Reshaping a minibinder against TsaE

How does a small helical protein grip a surface that is both greasy and acidic? This site on TsaE, a tRNA threonylcarbamoyladenosine biosynthesis protein from a Rhodospirillaceae bacterium, mixes hydrophobic side chains with carboxylates that are costly to strip of water, on helices beside a proline-rich loop. All structures and binding effects described here are computed, not measured.

Target: MCGGVPFLSLAVPDLAAVAALGRALWQEMMPGTVVALRGTLGAGKTALARAVIRAMPGAAEEDVPSPTFTLVQTYDMPAGGTLWHFDLYRLTTPEDALELGMEEAFAEGVSLIEWPERLGPWLPFDRIDITLIPTGPQEMRQAEVRGHGRWIAHLDSIARAMVAEKIAVNKKDDQQA

Starting binder: DKIEKILRKFIIYIKILLTNMSHLLESEDDDEDKEEKFKEYVEFLKRLLKRKIEEIKEEIKKQ

Modelled complex:
Amino acid sequence: MCGGVPFLSLAVPDLAAVAALGRALWQEMMPGTVVALRGTLGAGKTALARAVIRAMPGAAEEDVPSPTFTLVQTYDMPAGGTLWHFDLYRLTTPEDALELGMEEAFAEGVSLIEWPERLGPWLPFDRIDITLIPTGPQEMRQAEVRGHGRWIAHLDSIARAMVAEKIAVNKKDDQQA
Amino acid sequence: DKIEKILRKFIIYIKILLTNMSHLLESEDDDEDKEEKFKEYVEFLKRLLKRKIEEIKEEIKKQ
Repeated sequence: MCGGVPFLSLAVPDLAAVAALGRALWQEMMPGTVVALRGTLGAGKTALARAVIRAMPGAAEEDVPSPTFTLVQTYDMPAGGTLWHFDLYRLTTPEDALELGMEEAFAEGVSLIEWPERLGPWLPFDRIDITLIPTGPQEMRQAEVRGHGRWIAHLDSIARAMVAEKIAVNKKDDQQA
Repeated sequence: DKIEKILRKFIIYIKILLTNMSHLLESEDDDEDKEEKFKEYVEFLKRLLKRKIEEIKEEIKKQ
């Protein structure tokens, strides 16, 4: 009997698929949600963050640049509260994140975090991890979606939303790697 | 007041770190990996505490 930590493997061949993933993630958002966006430079982390933000009602036209210099940019959510977009590439120590308002974000907001590994022990255990992997020419990529803690139970809902958008979804676990 | 804000932020940070440490101790990692990660969390907590003590000292001096 094989076991392992479950995750979703998604084909994300174009920007329409990125937008679909953004919508699927947005529907799961609630106060305290942390989404860690992993991948190499140019893997599409900002494009996914933009897709999530644009999935918010009334935000379809938002120009969402990565906050590379300010490390954080915030957006008002339609039902109240704040969505926080972090790009931590330039963060030198996890303690410097204390100056970004991250405690408010983790406690009450929704956080989209590029380069989450820069947080070290600060990255909350209860989170969604998304790893973007370029797989071919132009925009082609694969997304691996992992839930930690309470978020494991949300993988099925994300998978159903992606299937409804006609995106290929493979349920896997880490022992298959 | 300002000291209360410092303490409130500290409590939030501590809750996050303690949750992370609790899940590390309950994981299936081998004992050596757990010990190394646990030490990292403890050292981070020490630095956070030292930083907050200094902030409180500075605020007391202002009052």

Each step is compared with the parent sequence, the best design so far. Substitutions are always in the 63-residue binder, and residues numbered above 90 always belong to the target.

1. N20→P. N20, in the binder's first helix, hydrogen-bonds to the target backbone at P121, L123 and F125 and rests against P124. The predicted binding outlook is strongly negative. No reliable complex emerges, probably because proline cannot make those bonds and also distorts helices.

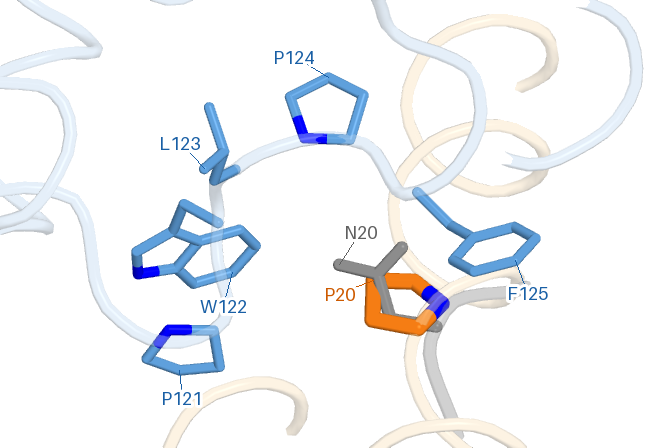
N20→P beside target residues P121 to F125, with the old side chain gray, the new one orange and the target's residues blue. Each close-up shows one of several predicted models, with close polar atoms joined by dashes; the text follows the consensus of the predictions, so the two can differ.

2. R8→F + Y13→F. In the first helix, R8 has no lasting contact, while Y13 lies against the target's E103 and W122. The modelled complex is tighter than with the parent sequence, so both substitutions are carried forward. F8 stays free, but F13 settles among L98, M102, E103 and F106, and the binder's F10 gains a backbone hydrogen bond to E103. Shedding the hydroxyl may suit this oily patch, though the two effects are not separated.

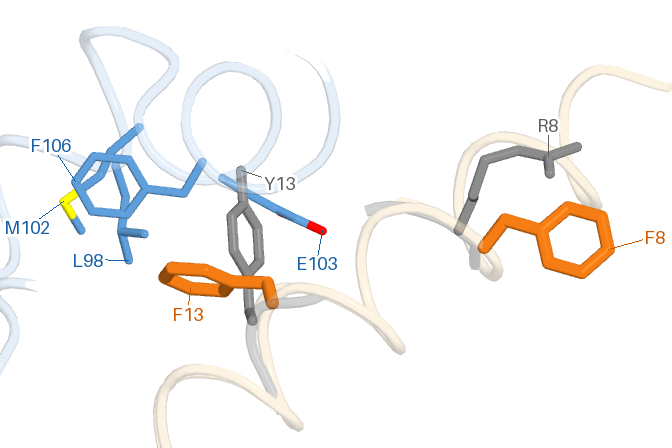
R8→F + Y13→F with target residues L98, M102, E103 and F106.

3. L45→M + R47→F. On the second helix, L45 makes no regular contact and R47 forms a salt bridge with the target's E95. The predicted interface is about as stable as before, and the parent sequence stays. M45 remains unengaged, while F47 and the binder's F44 meet L98. Hydrophobic packing may offset the lost charge pair.

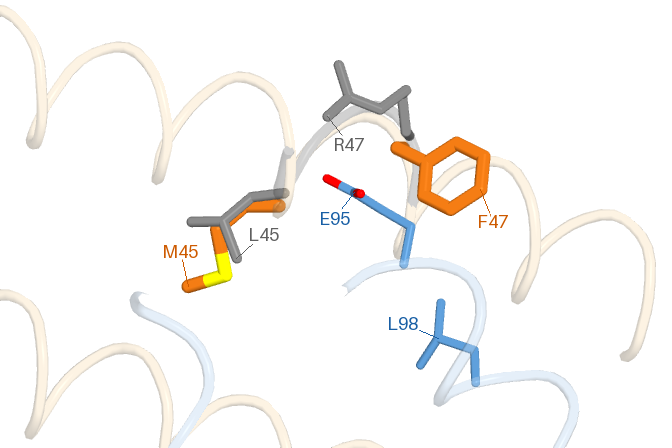
L45→M + R47→F with target residues E95 and L98.

4. I12→M + L24→N. In the first helix, I12 rests on the target's A107 and L24 just grazes P121. Of the two designs, the parent sequence is the better predicted binder. Both new residues keep those contacts and the binder's R51 reaches E95, but the F10 backbone bond to E103 disappears. These small shifts do not clearly explain the decline.

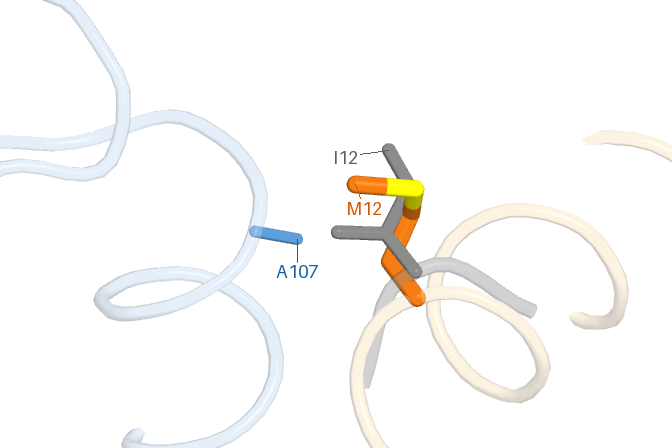
I12→M beside target residue A107.

5. F13→N + N20→Y. F13 occupies the target's patch around L98, M102 and F106, and N20 bonds to the loop backbone. Relative to the parent sequence, predicted affinity falls sharply. The binder finds no dependable position. A small polar group probably cannot fill the patch, nor a bulky ring mimic the amide, and either could be enough.

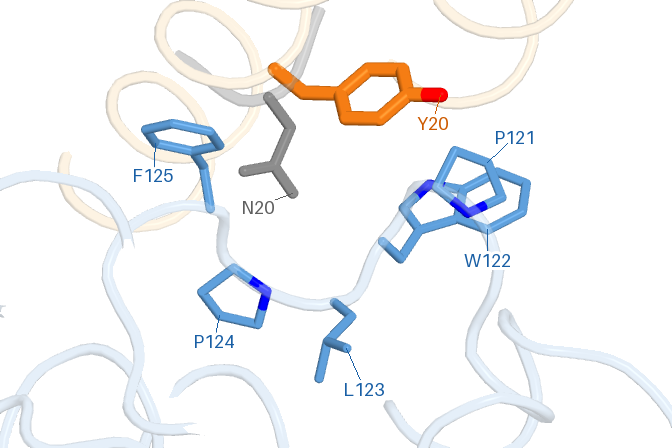
N20→Y overlaid on the earlier pose, with target residues P121 to F125.

6. H23→I + F44→I. H23, in the first helix, leans on the target's F125, while F44, in the second, touches E95 and W122. The computed outlook for binding is very poor. With no trustworthy pose, the cause is uncertain. Branched isoleucine may fit badly where a flat ring lay, at either position.

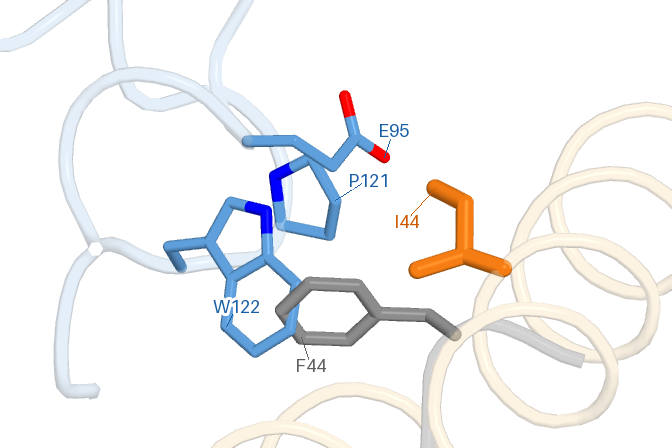
F44→I with target residues E95, P121 and W122.

7. I12→L + R51→E. I12 contacts the target's A107, and R51, on the second helix, lies against L98. The complex is predicted to be looser than with the parent sequence. L12 still meets A107 and the binder's K9 pairs with E104, but E51 loses touch with the target. A carboxylate facing this acidic surface is the likelier culprit.

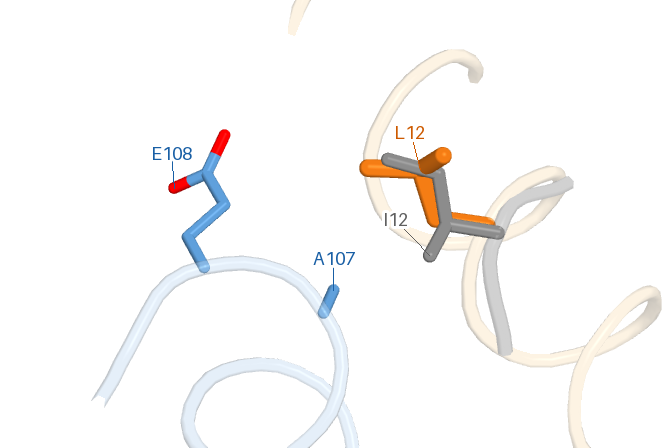
I12→L with target residues A107 and E108.

8. I12→V + H23→N. The old side chains touch the target's A107 and F125, respectively. The modelled interface is less stable. Both contacts survive and the second helix adds packing on E95, P121 and W122, but the binder's K9 leaves E108 and F10 loses its bond to E103. Asparagine may cover F125 less well than a histidine ring, though it is not tested alone.

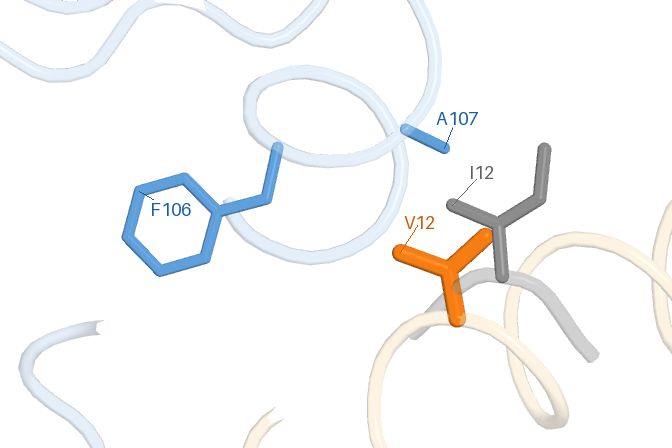
I12→V with target residues F106 and A107.

9. F44→A. The ring of F44 lies against the target's E95 and W122. Between this variant and the parent sequence, the prediction favors the variant, which becomes the new parent sequence. A44 sits on P121 and W122. The first helix shifts too: K9 and I12 leave E108 and A107 for E103, where K9 forms a salt bridge, and the F10 bond is lost. A small side chain plausibly lets the binder seat more snugly against the loop.

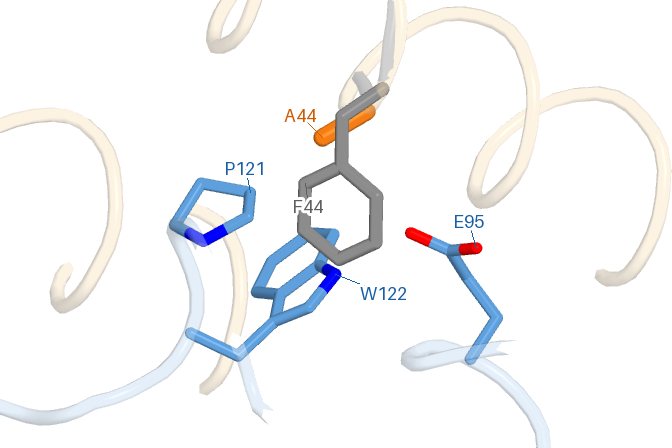
F44→A with target residues E95, P121 and W122.

10. F13→Y + E55→S. F13 is nestled among the target's L98, M102, E103 and W122, while the binder's E55 sits near the like-charged E99. With the parent sequence as baseline, the pair lowers predicted affinity. S55 makes no lasting contact, and Y13 keeps the packing while hydrogen-bonding to E103 and to the backbone of L98 and E103. These bonds may not repay the cost of burying a hydroxyl, which would agree with step 2, although neither step isolates it.

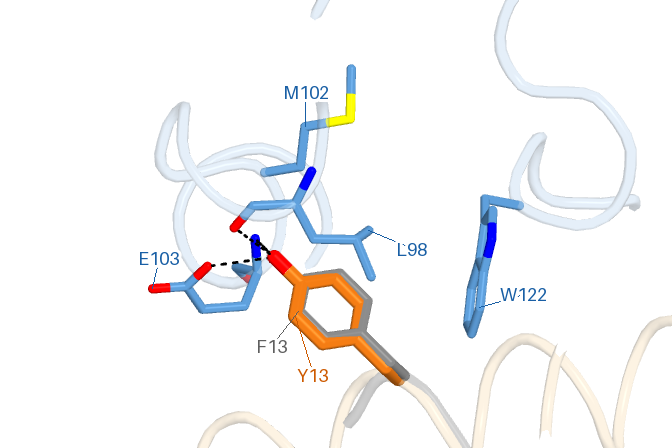
F13→Y with target residues L98, M102, E103 and W122.

11. N20→V. The N20 amide ties the first helix to the target backbone at P121, L123 and F125. The binding forecast is strongly unfavorable. No credible pose remains. Valine is close to asparagine in size but has no polar group, which points to the hydrogen bonds as what matters here.

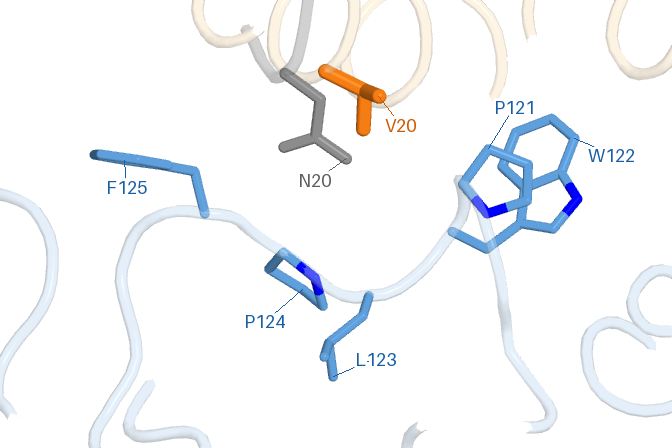
N20→V overlaid on the earlier pose, with target residues P121 to F125.

12. I12→V + I16→V. I12 now touches the target's E103, and I16, a helical turn away, touches F106, W122 and P124. The computed complex is tighter, and this variant becomes the parent sequence. V12 stays on E103, while V16 keeps W122 and P124 but gives up F106, which F13 now reaches. The binder's F8 meets E103, K9 moves its salt bridge to E99, and R51 loses one with D96. Trimming may let the helix settle closer, but V12 was also in the weaker design of step 8, so its benefit is unproven.

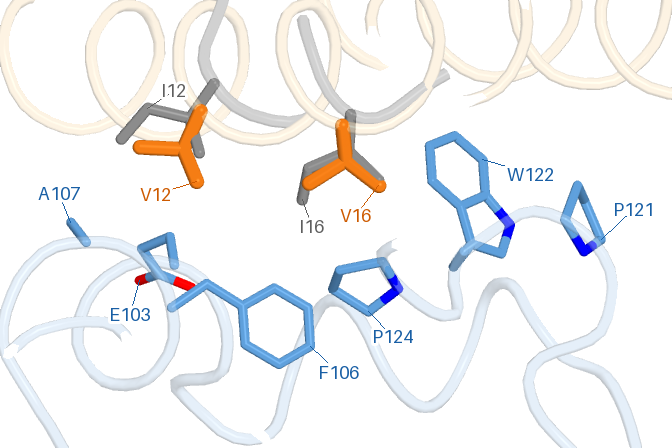
I12→V + I16→V with target residues E103, F106, A107, P121, W122 and P124.

13. E40→I + Y41→H. On the second helix, E40 only brushes the target's P121 and Y41 rests on it. The interface is expected to be about as stable as before, so neither is kept. Both I40 and H41 contact P121, suggesting that this edge accepts varied chemistry.

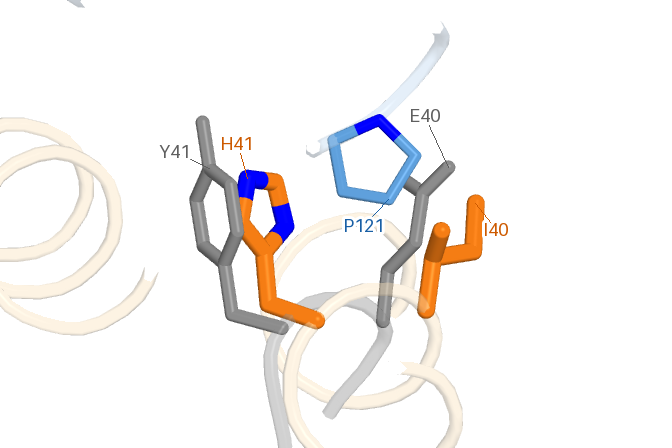
E40→I + Y41→H beside target residue P121.

14. L17→R + N20→Y. In the first helix, L17 covers the target's P121 and W122, next to the backbone bonds of N20. Of the two designs, the parent sequence is by far the better predicted binder. The variant has no well-defined pose. A charge probably suits those nonpolar rings poorly, but losing N20 could account for everything.

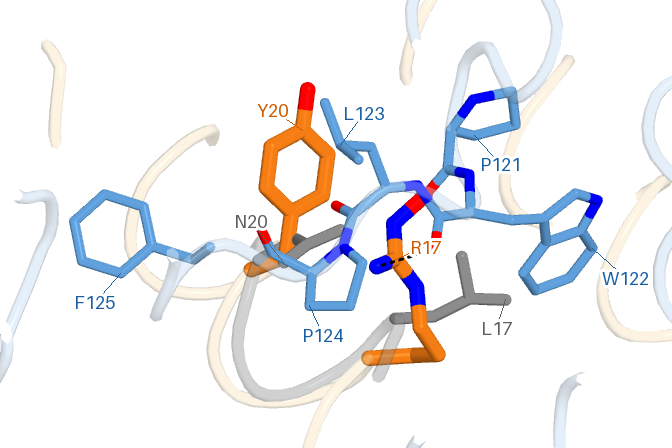
L17→R + N20→Y with target residues P121 to F125.

15. F13→E + N20→G. F13 touches the target's L98, M102, E103, F106 and W122, and N20 holds the loop. Against the parent sequence, computed affinity drops steeply. No convincing complex forms. Glutamate would bring negative charge into an oily patch beside E103, while glycine has no side chain to bond with.

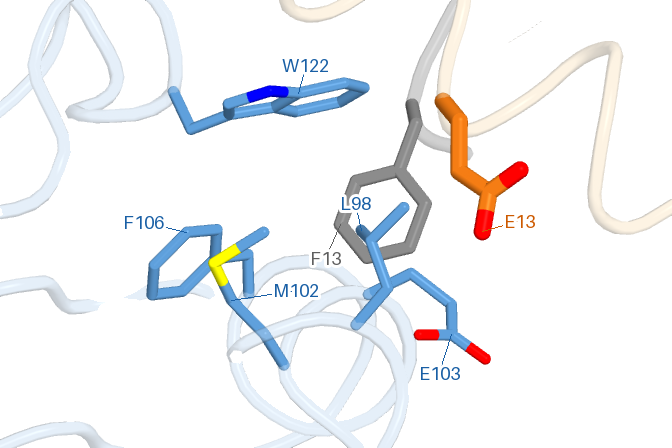
F13→E with target residues L98, M102, E103, F106 and W122.

16. F13→L. The F13 ring spans the target's patch from L98 to F106 and W122. The predicted binding outlook is negative. L13 keeps L98, E103 and W122 but misses M102 and F106. The binder's F8 and V12 meet A107, and K9 loses its bridge to E99. Being hydrophobic is apparently not enough, and the ring's reach seems to count.

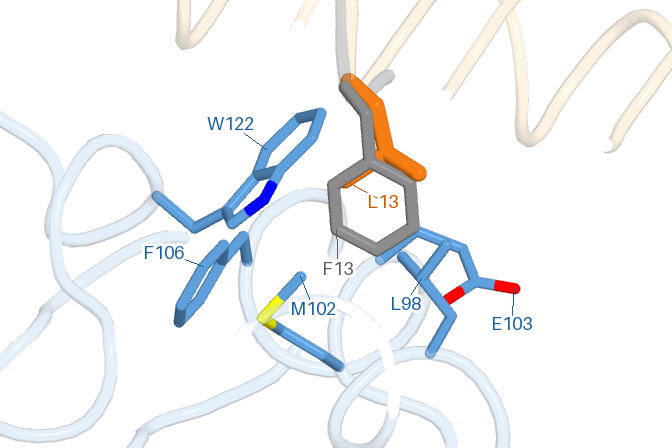
F13→L with target residues L98, M102, E103, F106 and W122.

17. Y41→F + L48→S. On the second helix, Y41 touches the target's P121 and L48 touches W122. The modelled complex is much looser than with the parent sequence. Both contacts persist, but the binder's F8 and V12 leave E103, and K9 trades E99 for E104. Since histidine was tolerated at position 41, the likelier cause is small, polar serine covering W122 poorly.

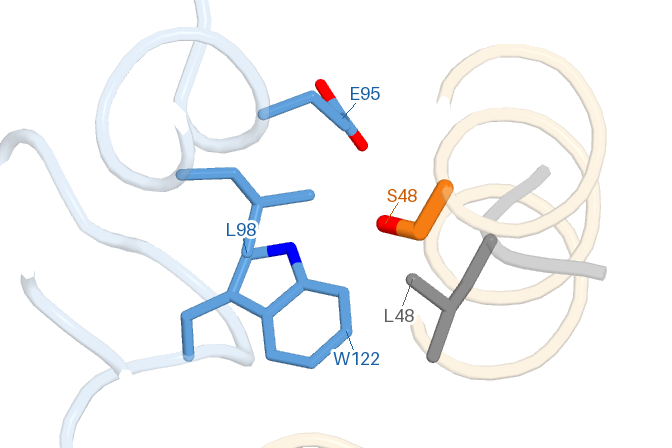
L48→S with target residues E95, L98 and W122.

18. D1→S. D1, at the binder's amino terminus, has no persistent target contact. The predicted interface is as stable as before, and the parent sequence stands. S1 is equally detached, which fits the outcome, although the binder's R51 regains a salt bridge with D96.

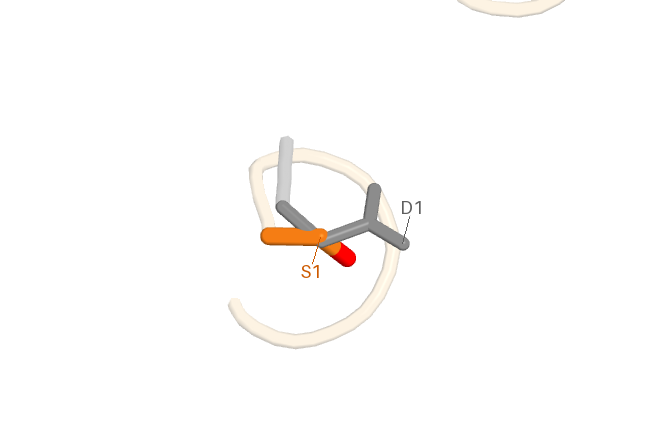
D1→S, with no target residue close enough to be drawn.

19. F13→P + A44→S. F13 fills the target's hydrophobic patch, and A44 rests on P121 and W122. Of the two, the parent sequence is predicted to bind far better. S44 keeps the contacts of alanine, but P13 misses M102 and F106, and the binder's K9 parts from E99. Proline probably both underfills the patch and strains the helix, though serine may contribute.

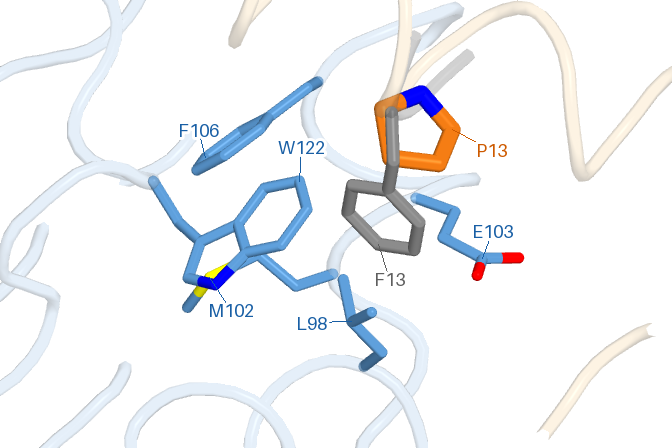
F13→P with target residues L98, M102, E103, F106 and W122.

The best design is the one from step 12, carrying R8→F + I12→V + Y13→F + I16→V + F44→A. Its interface is modelled with confidence, and it is predicted to bind far better than the start.

Final binder: DKIEKILFKFIVFIKVLLTNMSHLLESEDDDEDKEEKFKEYVEALKRLLKRKIEEIKEEIKKQ

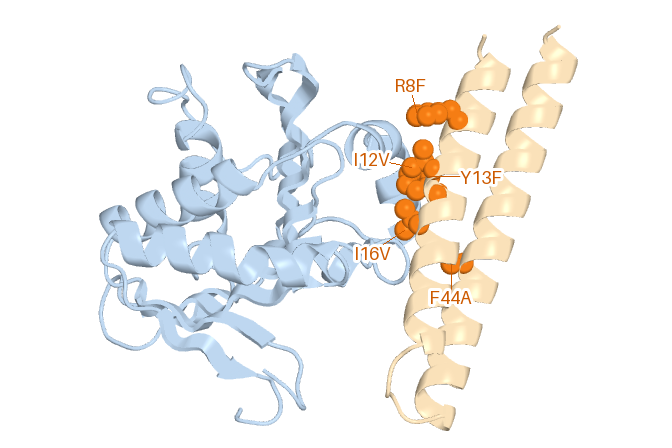
The final complex, with the target pale blue, the binder pale orange and the side chains that differ from the start as orange spheres.

The predictions favor a binder built around positions 20 and 13. Position 20 wants asparagine, whose amide bonds to the target backbone at P121, L123 and F125; every variant lacking it loses a reliable pose. Position 13 favors phenylalanine, broad enough to reach L98, M102, F106 and W122 without burying a polar group.

Around these anchors, the models favor compact nonpolar side chains: alanine at 44 and, as a pair, valines at 12 and 16. The binder's L17 and L48 over the target's W122, and its H23 on F125, appear worth keeping, though none is changed alone. At the rim, the binder's K9 and R51 pair with the target's E99, and R47 with E95, although that last bridge seems exchangeable for packing. Positions 1, 40, 41 and 45 look permissive. The predictions argue against prolines in the first helix, smaller or polar residues at 13, an acid at 51, and any replacement of N20.